Designing a nanobody against a Bacillus lipoprotein

Target, a Bacillus lipoprotein or possibly one domain of it: MTRTIWTCLFMLLLATSLCACQSVQQFESKRPSAEEVLALDEQADLFQWGKTVYEANVDWTHQLTVTKDQQLGVIQKTAAKHFHHGTATHLKKGTAIYSVKERNDLLIAELNGQIIIYAAHAEG

Starting nanobody binder, numbered sequentially: EVQLVESGGGLVQAGGSLRLSCAASGSISDDDIVGWYRQAPGKQRVVVASIVGESDTYYSNSVKGRFTISRDNAKNTVYLQMNSLKPEDTAVYYCWLWRPYGGFYWGQGTQVTVSS

Backbone model:
């Protein structure tokens, strides 16, 4: 309920204020670091894979159908700072990370038979 | 499109060493993740090691301390140095590359057989 209301308000604010959107686009002109994302949202559920940050609970991914593809590796460390490949804010060490058949900008974490979709923070 | 060609497999006695090579067609970027899977007889393919950039590495627990992954950017080649080999390391070894926004690429595999 509250997240749906927030999402709608955020969308409406973007539609009514073009100046506000400039700050978001400038932050996305380069791939943001995990520290940069966390500075804007301390509660973000993310991990770094390669040099790209992947974040869970991104609204546009909720309606997607995704198929687990190949295991790329596992989360190596859970931490709030000092991010490297395989460092996650919430996922535990040993959590398997998979590619997605349908899209190259998503990864899947698998926990106890449950799939969590993580979306890449792209270069702008 | 990336093509991957493995080499360096063979038969070796337990305790021995082998070095696998994986030559990539075209450049391997710093954003690419390159690594090795292996598939033992009757088992599923599992990740062995991977590397991002020059030194950001992952190793599975079964090979940590014995295997070393590295890359040579000038040759677009990734290596797996396998030391202290055990019969349990017997498998087909596959090179792989995962490119953000570009997908997943694999080689055809090279056999490693470790005799006791």
């Amino acid at each position: 309920m509250t997240r749906t209301i927030w999402t709608c308000l955020f969308m409406l604010l973007l539609a009514t204020s073009l100046c506000a959107c400039q700050s978001v686009q400038q932050f996305e002109s380069k791939r943001p670091s995990a520290e940069e994302v966390l500075a804007l949202d301390e509660q973000a559920d993310l991990f770094q894979w390669g040099k790209t940050v992947y974040e869970a609970n991104v609204d546009w991914t909720h309606q997607l159908t995704v198929t687990k593809d190949q295991q790329l590796g596992v989360i190596q460390k859970t931490a709030a700072k000092h991010f490297h490949h395989g460092t996650a804010t919430h996922l535990k060490k040993g959590t398997a990370i998979y590619s997605v058949k349908e899209r190259n900008d998503l990864l899947i974490a698998e926990l106890n038979g449950q799939i969590i979709i993580y979306a890449a923070h792209a270069e702008g | 499109e990336v093509q991957l060609v493995e080499s360096g497999g063979g038969l070796v006695q337990a305790g021995g060493s082998l070095r696998l090579s994986c030559a990539a067609s075209g450049s391997i970027s710093d954003d690419d993740i390159v690594g090795w899977y292996r598939q033992a007889p009757g088992k599923q393919r599992v990740v062995v090691a991977s590397i991002v950039g020059e030194s950001d590495t992952y190793y599975s627990n079964s090979v940590k301390g014995r295997f070393t992954i590295s890359r040579d950017n000038a040759k677009n080649t990734v290596y797996l140095q396998m030391n202290s080999l055990k019969p349990e390391d017997t498998a087909v070894y596959y090179c792989w590359l995962w490119r953000p926004y570009g997908g997943f690429y694999w080689g055809q595999g090279t056999q490693v057989t470790v005799s006791s």

All structures and binding outcomes here are computed predictions, not laboratory measurements.

1. What does D31E do in the binder's CDR1? Prediction: affinity is expected to stay about level. Glu31 forms the same salt bridge to target Arg31 as Asp31, so the extra length seems to add nothing. The starting sequence remains the working design.

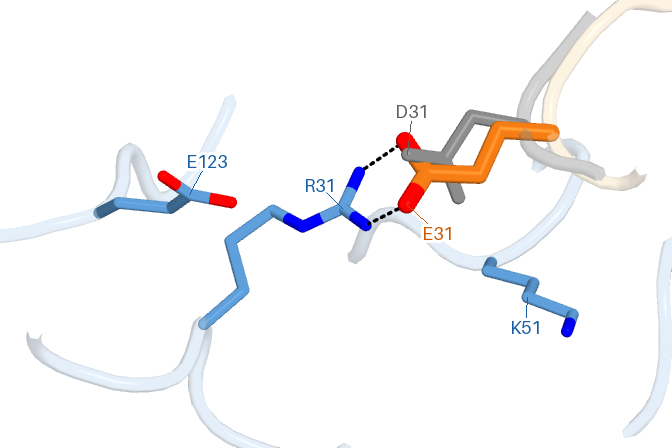
D31E beside target Arg31, Lys51 and Glu123, with the old side chain gray, the new one orange and target residues blue. Only one of the repeated predictions is pictured each time, with dashes for its possible hydrogen bonds; some don't hold up in repeat predictions, and the text doesn't count them.

2. How does I33Y, also in CDR1, fare? Prediction: it is expected to reduce affinity sharply. Ile33 rests against target Trp49 and Gly50, whereas the tyrosine candidate cannot be placed reliably on the target. The ring may be too bulky here, and Ile33 stays.

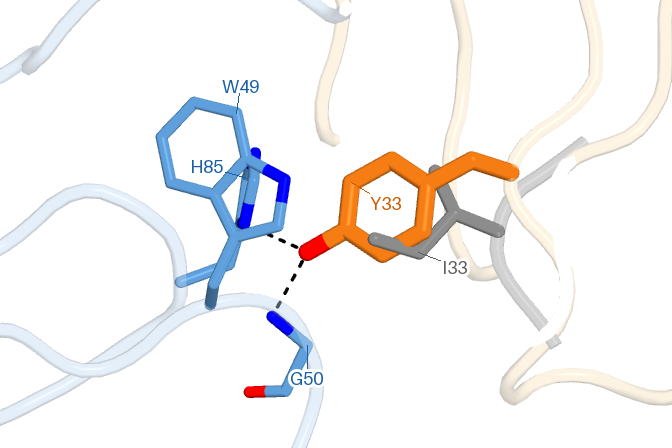
I33Y with target Trp49, Gly50 and His85.

3. What follows from G102P in CDR3? Prediction: little change in affinity is expected. Gly102 only grazes target Asn104, while Pro102 makes a backbone hydrogen bond to it. Binder Tyr101 loses target Ala120, perhaps offsetting that gain. The edit is not kept.

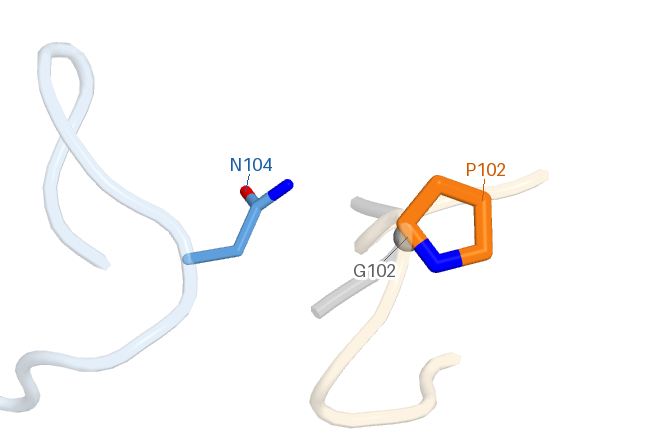
G102P with target Asn104.

4. What about D31Y in CDR1? Prediction: this edit is expected to enhance affinity. The salt bridge gives way to a ring lying against target Arg31 and Lys51, whose long side chains offer nonpolar surface. Elsewhere, binder Trp98 gains target Ser99 and Asn104, and binder Arg45 hydrogen-bonds to target Gln70 as binder Trp106 leaves it, so the benefit may not be purely local. This becomes the working design.

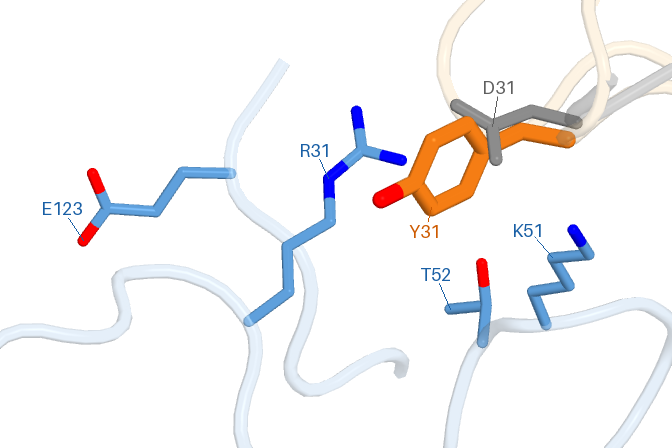
D31Y with target Arg31, Lys51, Thr52 and Glu123.

5. What happens with V52S/W98F/F104L, across CDR2 and CDR3? Prediction: the combination is expected to enhance affinity greatly. Ser52 keeps target His85 but releases Gly50. Phe98 holds target Leu72 and Leu107, trading Ser99 and Asn104 for Trp49, and Leu104 retains target Gln70 and Leu72.

Binder Val47, Asp56 and Pro100 gain target Leu72, His85 and Thr52 respectively, though the Arg45 hydrogen bond goes. Smaller side chains may let the surfaces settle closer, but no single edit can be credited. All three enter the working design.

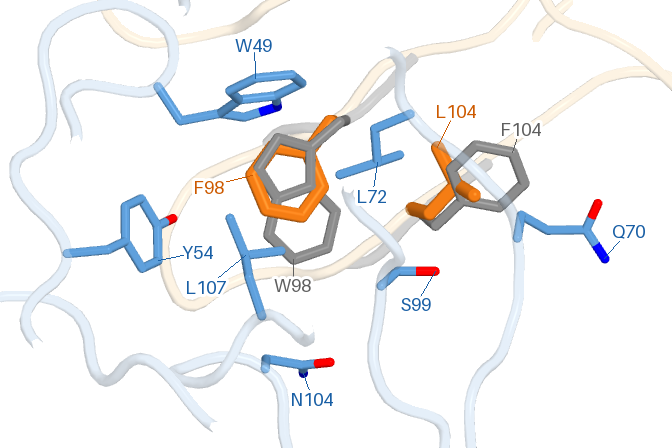
W98F/F104L with target Trp49, Gln70, Leu72 and Leu107.

6. How does S52I/D56K/G103A, in the same two loops, compare? Prediction: expect it to reduce affinity substantially. Ile52 adds target Gly50, Lys56 swaps Asp56's hold on target His85 for a hydrogen bond to His84, and Ala103, like glycine, only skims target Asn104. Binder Tyr58 shifts from target Val74 to His85, and binder Pro100 loses target Thr52. These losses may outweigh a new salt bridge from binder Asp30 to target Lys51. None of the edits is kept.

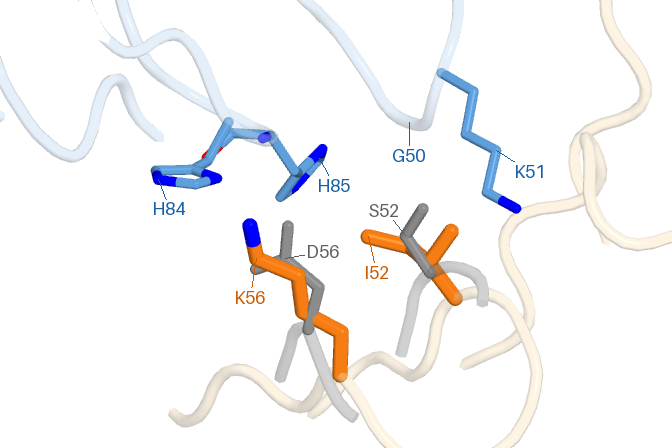
S52I/D56K with target Gly50, Lys51, His84 and His85.

7. What comes of Y31E/I33W/Y58S in CDR1 and CDR2? Prediction: these edits are expected to reduce affinity severely. No dependable binding arrangement emerges to replace the old contacts, including Tyr58's with target Val74 and Gln76. Given I33Y, the large ring at binder position 33 is a likely suspect, though it is not isolated here. The working design stands.

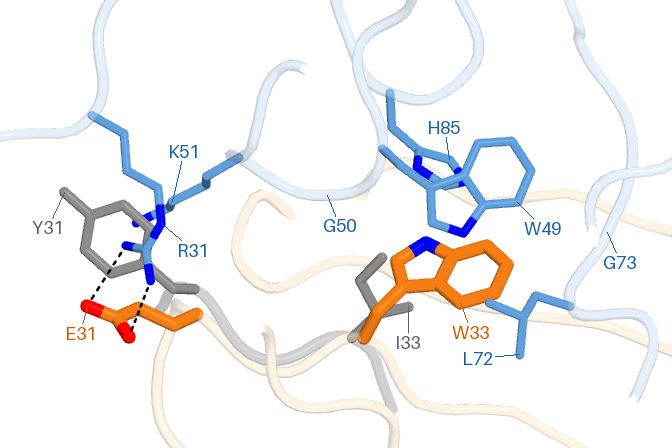
Y31E/I33W with target Arg31, Trp49, Gly50 and Lys51.

8. And S52F/T57I/L104F, in CDR2 and CDR3? Prediction: the set is expected to reduce affinity. Phe52 spreads from target His85 onto Gly50 and Lys51, Ile57 loses threonine's faint touch on target Gln76, and Phe104 meets the same residues as leucine. Binder Val47 loses target Leu72, and binder Tyr101 loses target Glu123. The added bulk may hold the surfaces apart, and the candidate is dropped.

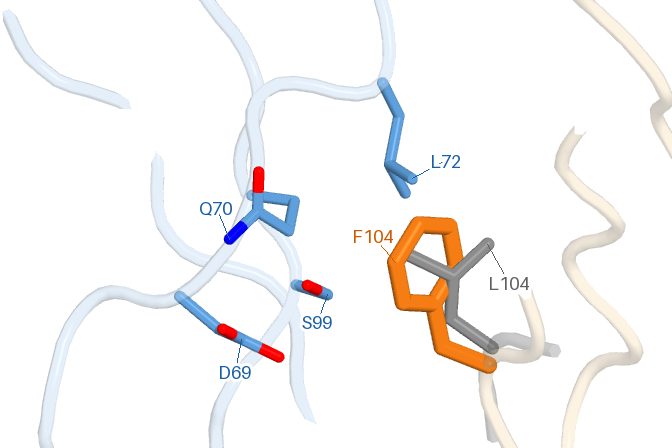
L104F with target Gln70, Leu72 and Ser99.

9. What is the effect of I33V/D56R/F98M, one edit in each CDR? Prediction: affinity should be roughly unchanged. Val33 keeps target Trp49 and exchanges Gly50 for His85. Arg56 touches both target His84 and His85, hydrogen-bonding to the former. Met98 keeps target Leu72 and Leu107 but loses Trp49. Gains and losses may cancel, and the working design is retained.

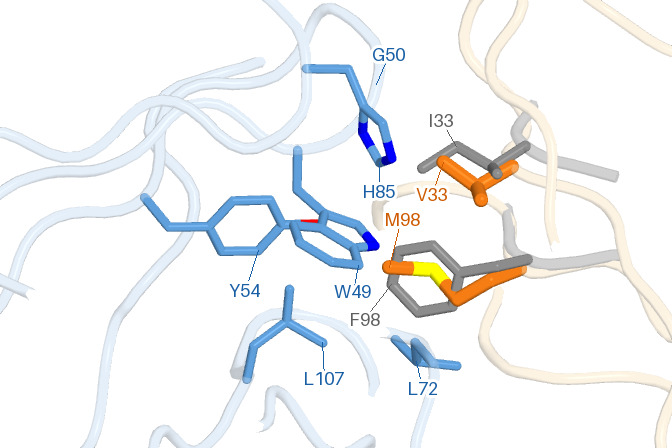
I33V/F98M with target Trp49, Leu72, His85 and Leu107.

10. What does the reversal Y31D do? Prediction: no clear shift in affinity is expected. The salt bridge to target Arg31 replaces the ring's contacts, while binder Pro100 loses target Thr52 and binder Tyr101 loses hydrogen bonds to target Asn104 and Glu123. Tyrosine's earlier advantage apparently depends on the rest of the binder. Tyr31 stays.

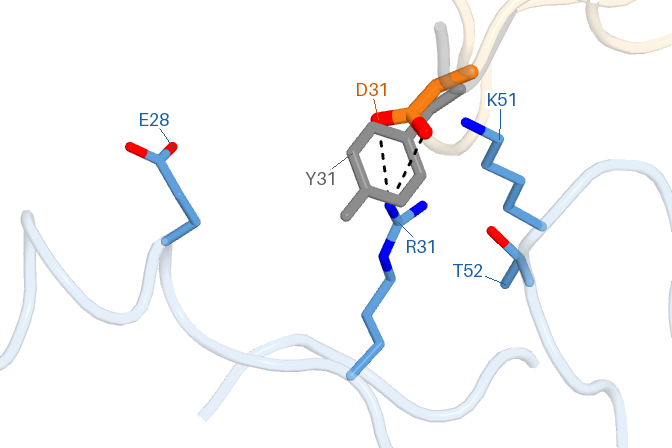
Y31D with target Glu28, Arg31, Lys51 and Thr52.

11. How does D30S/Y31D/Y58D, in CDR1 and CDR2, perform? Prediction: expected affinity is much as before. Ser30 hydrogen-bonds to target Lys51, which Asp30 hardly reaches, and Asp31 pairs with target Arg31. Asp58 replaces the ring's contacts with target Val74 and Gln76 by a hydrogen bond to Gln76. Polar contacts seem able to stand in for these rings, but the edits are not adopted.

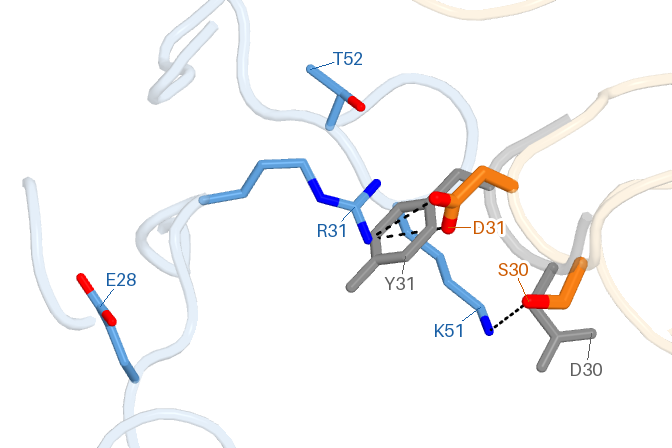
D30S/Y31D with target Glu28, Arg31 and Lys51.

12. What results from Y31W/Y101F/G103A in CDR1 and CDR3? Prediction: the candidate is expected to bind about as well as the working design. Trp31 covers target Arg31 and Lys51 as tyrosine does. Phe101 gives up target His121 and Glu123 but gains Arg31, and Ala103 has no lasting contact. A level result could hide opposing effects. Nothing is carried forward.

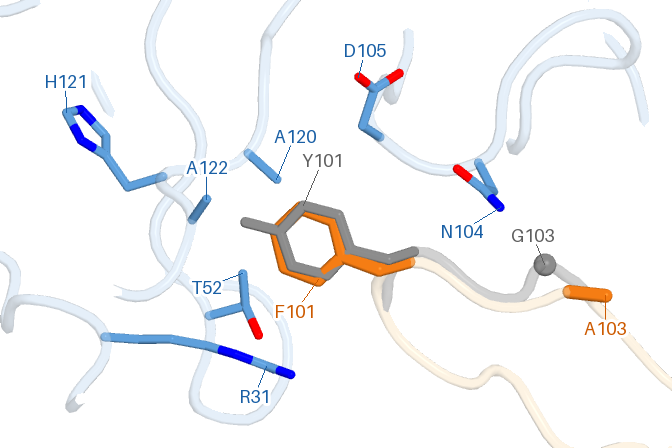
Y101F/G103A with target Arg31, Asn104, Asp105, Ala120 and Ala122.

13. What does G103D do in CDR3? Prediction: it is expected to reduce affinity. Both residues merely brush target Asn104, but binder Tyr101 moves from target Glu123 toward Arg31. The contacts offer no clear explanation, though the loop may need glycine's backbone freedom. Gly103 is retained.

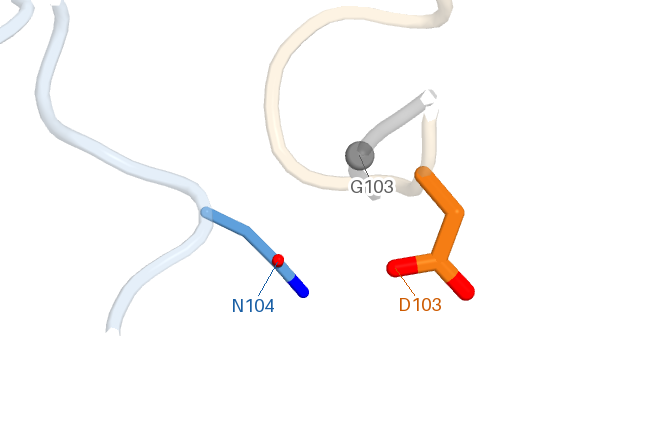
G103D with target Asn104.

14. How does P100A, in the same loop, fare? Prediction: the expected effect is to reduce affinity. Ala100 still meets target Thr52, but binder Tyr31 loses target Arg31 and Lys51 to its neighbor Asp32, and binder Asp56 loses target His85. Proline's rigidity may help set the position of the whole binder, and it stays.

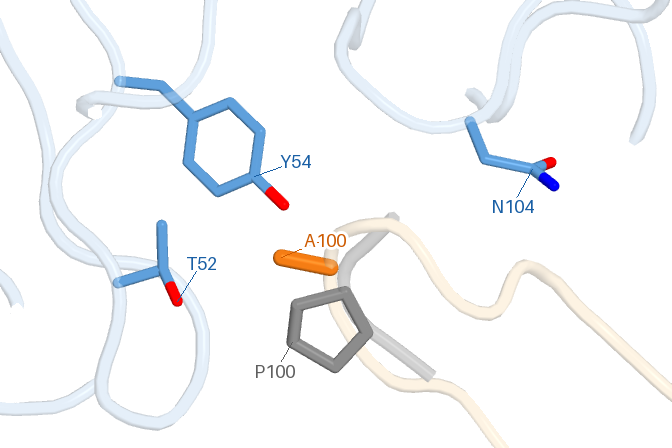
P100A with target Thr52, Tyr54 and Asn104.

15. What about D30H/F98S/Y101R in CDR1 and CDR3? Prediction: this trio is expected to reduce affinity markedly. The model finds no trustworthy placement for the binder. Asp30 has little contact to lose, but Phe98 covers target Trp49, Leu72 and Leu107, and Tyr101 covers target Ala120 and Ala122. Putting polar side chains on both nonpolar patches is a plausible cause, although the edits cannot be separated. All are discarded.

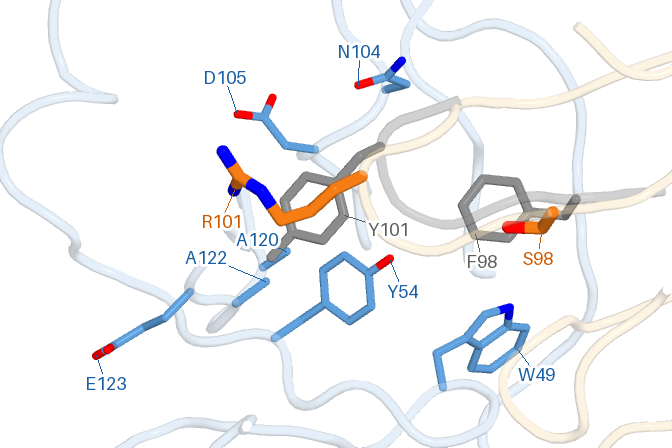
F98S/Y101R with target Trp49, Asp105, Ala120 and Ala122.

16. What does Y101F do alone? Prediction: it is expected to enhance affinity. Phe101 keeps target Asp105, Ala120 and Ala122, along with the backbone hydrogen bond to target Asn104. It gains target Arg31 while losing Glu123 and tyrosine's hydrogen bonds to the His121 and Glu123 backbone. The site seems to prefer a nonpolar side chain, perhaps because those bonds do not repay the cost of taking a hydroxyl out of water. The result also suggests that Y31W or G103A masks this benefit in candidate 12. Phe101 joins the working design.

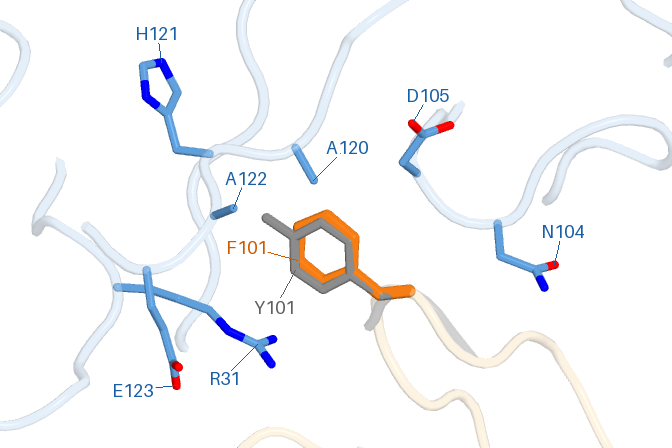
Y101F with target Arg31, Asp105, Ala120, His121, Ala122 and Glu123.

17. What follows from F101M? Prediction: affinity is expected to hold steady. Met101 reproduces phenylalanine's contacts, backbone hydrogen bond included, suggesting that nonpolar bulk matters more here than an aromatic ring. The working design keeps Phe101.

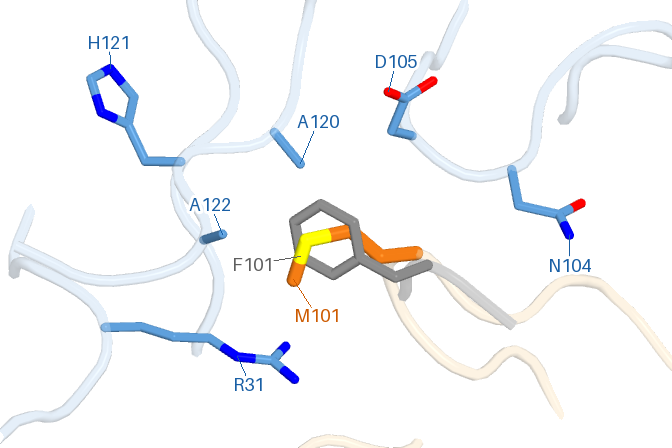
F101M with target Arg31, Asn104, Asp105, Ala120 and Ala122.

18. How does G103V in CDR3 compare? Prediction: it is expected to reduce affinity by a wide margin. Val103 loses glycine's slight contact with target Asn104. Binder Phe101 gains a hydrogen bond to that residue but loses target Arg31, and binder Tyr31 loses both Arg31 and Lys51. As with aspartate, a side chain here may distort the loop. Gly103 stays.

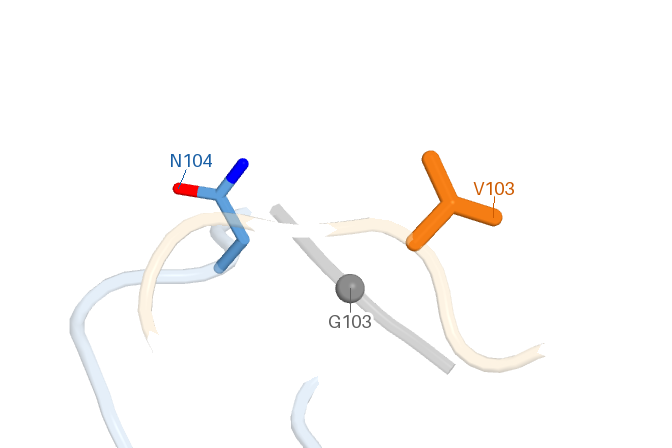
G103V with target Asn104.

The best design overall is candidate 16, carrying D31Y/V52S/W98F/Y101F/F104L. It has a confidently modelled interface and is expected to enhance affinity greatly over the start.

Final sequence: EVQLVESGGGLVQAGGSLRLSCAASGSISDYDIVGWYRQAPGKQRVVVASISGESDTYYSNSVKGRFTISRDNAKNTVYLQMNSLKPEDTAVYYCWLFRPFGGLYWGQGTQVTVSS

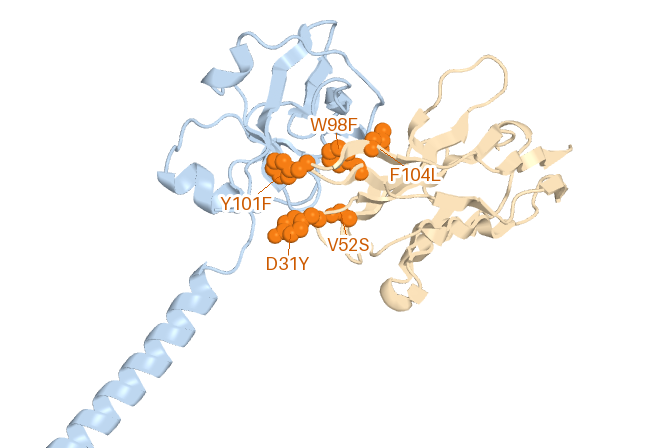
The final complex, with the target pale blue, the binder pale orange and side chains that differ from the start as orange spheres.

For this target, the predictions favor moderately sized nonpolar side chains in the binder's CDR3. Phe98 covers target Trp49, Leu72 and Leu107, and Leu104 meets target Gln70 and Leu72, supported by binder Val47, Trp106 and a hydrogen bond from Tyr37 to the backbone of target Gln71. Binder position 101 suits phenylalanine or methionine, against target Arg31, Asp105, Ala120 and Ala122. Binder Pro100 and Gly103 are best retained, probably for loop shape.

In the binder's other loops, the predictions favor a compact aliphatic residue at 33 against target Trp49 and, less certainly, a small one at 52 beside target His85. Position 31 accepts either a ring or an acid facing target Arg31, and 56 and 58 appear flexible within the combinations tried. The models argue against large rings at binder position 33, against replacing Pro100 or Gly103 and, on the evidence of combined edits only, against bulk at 52 or polar replacements at 98 and 101.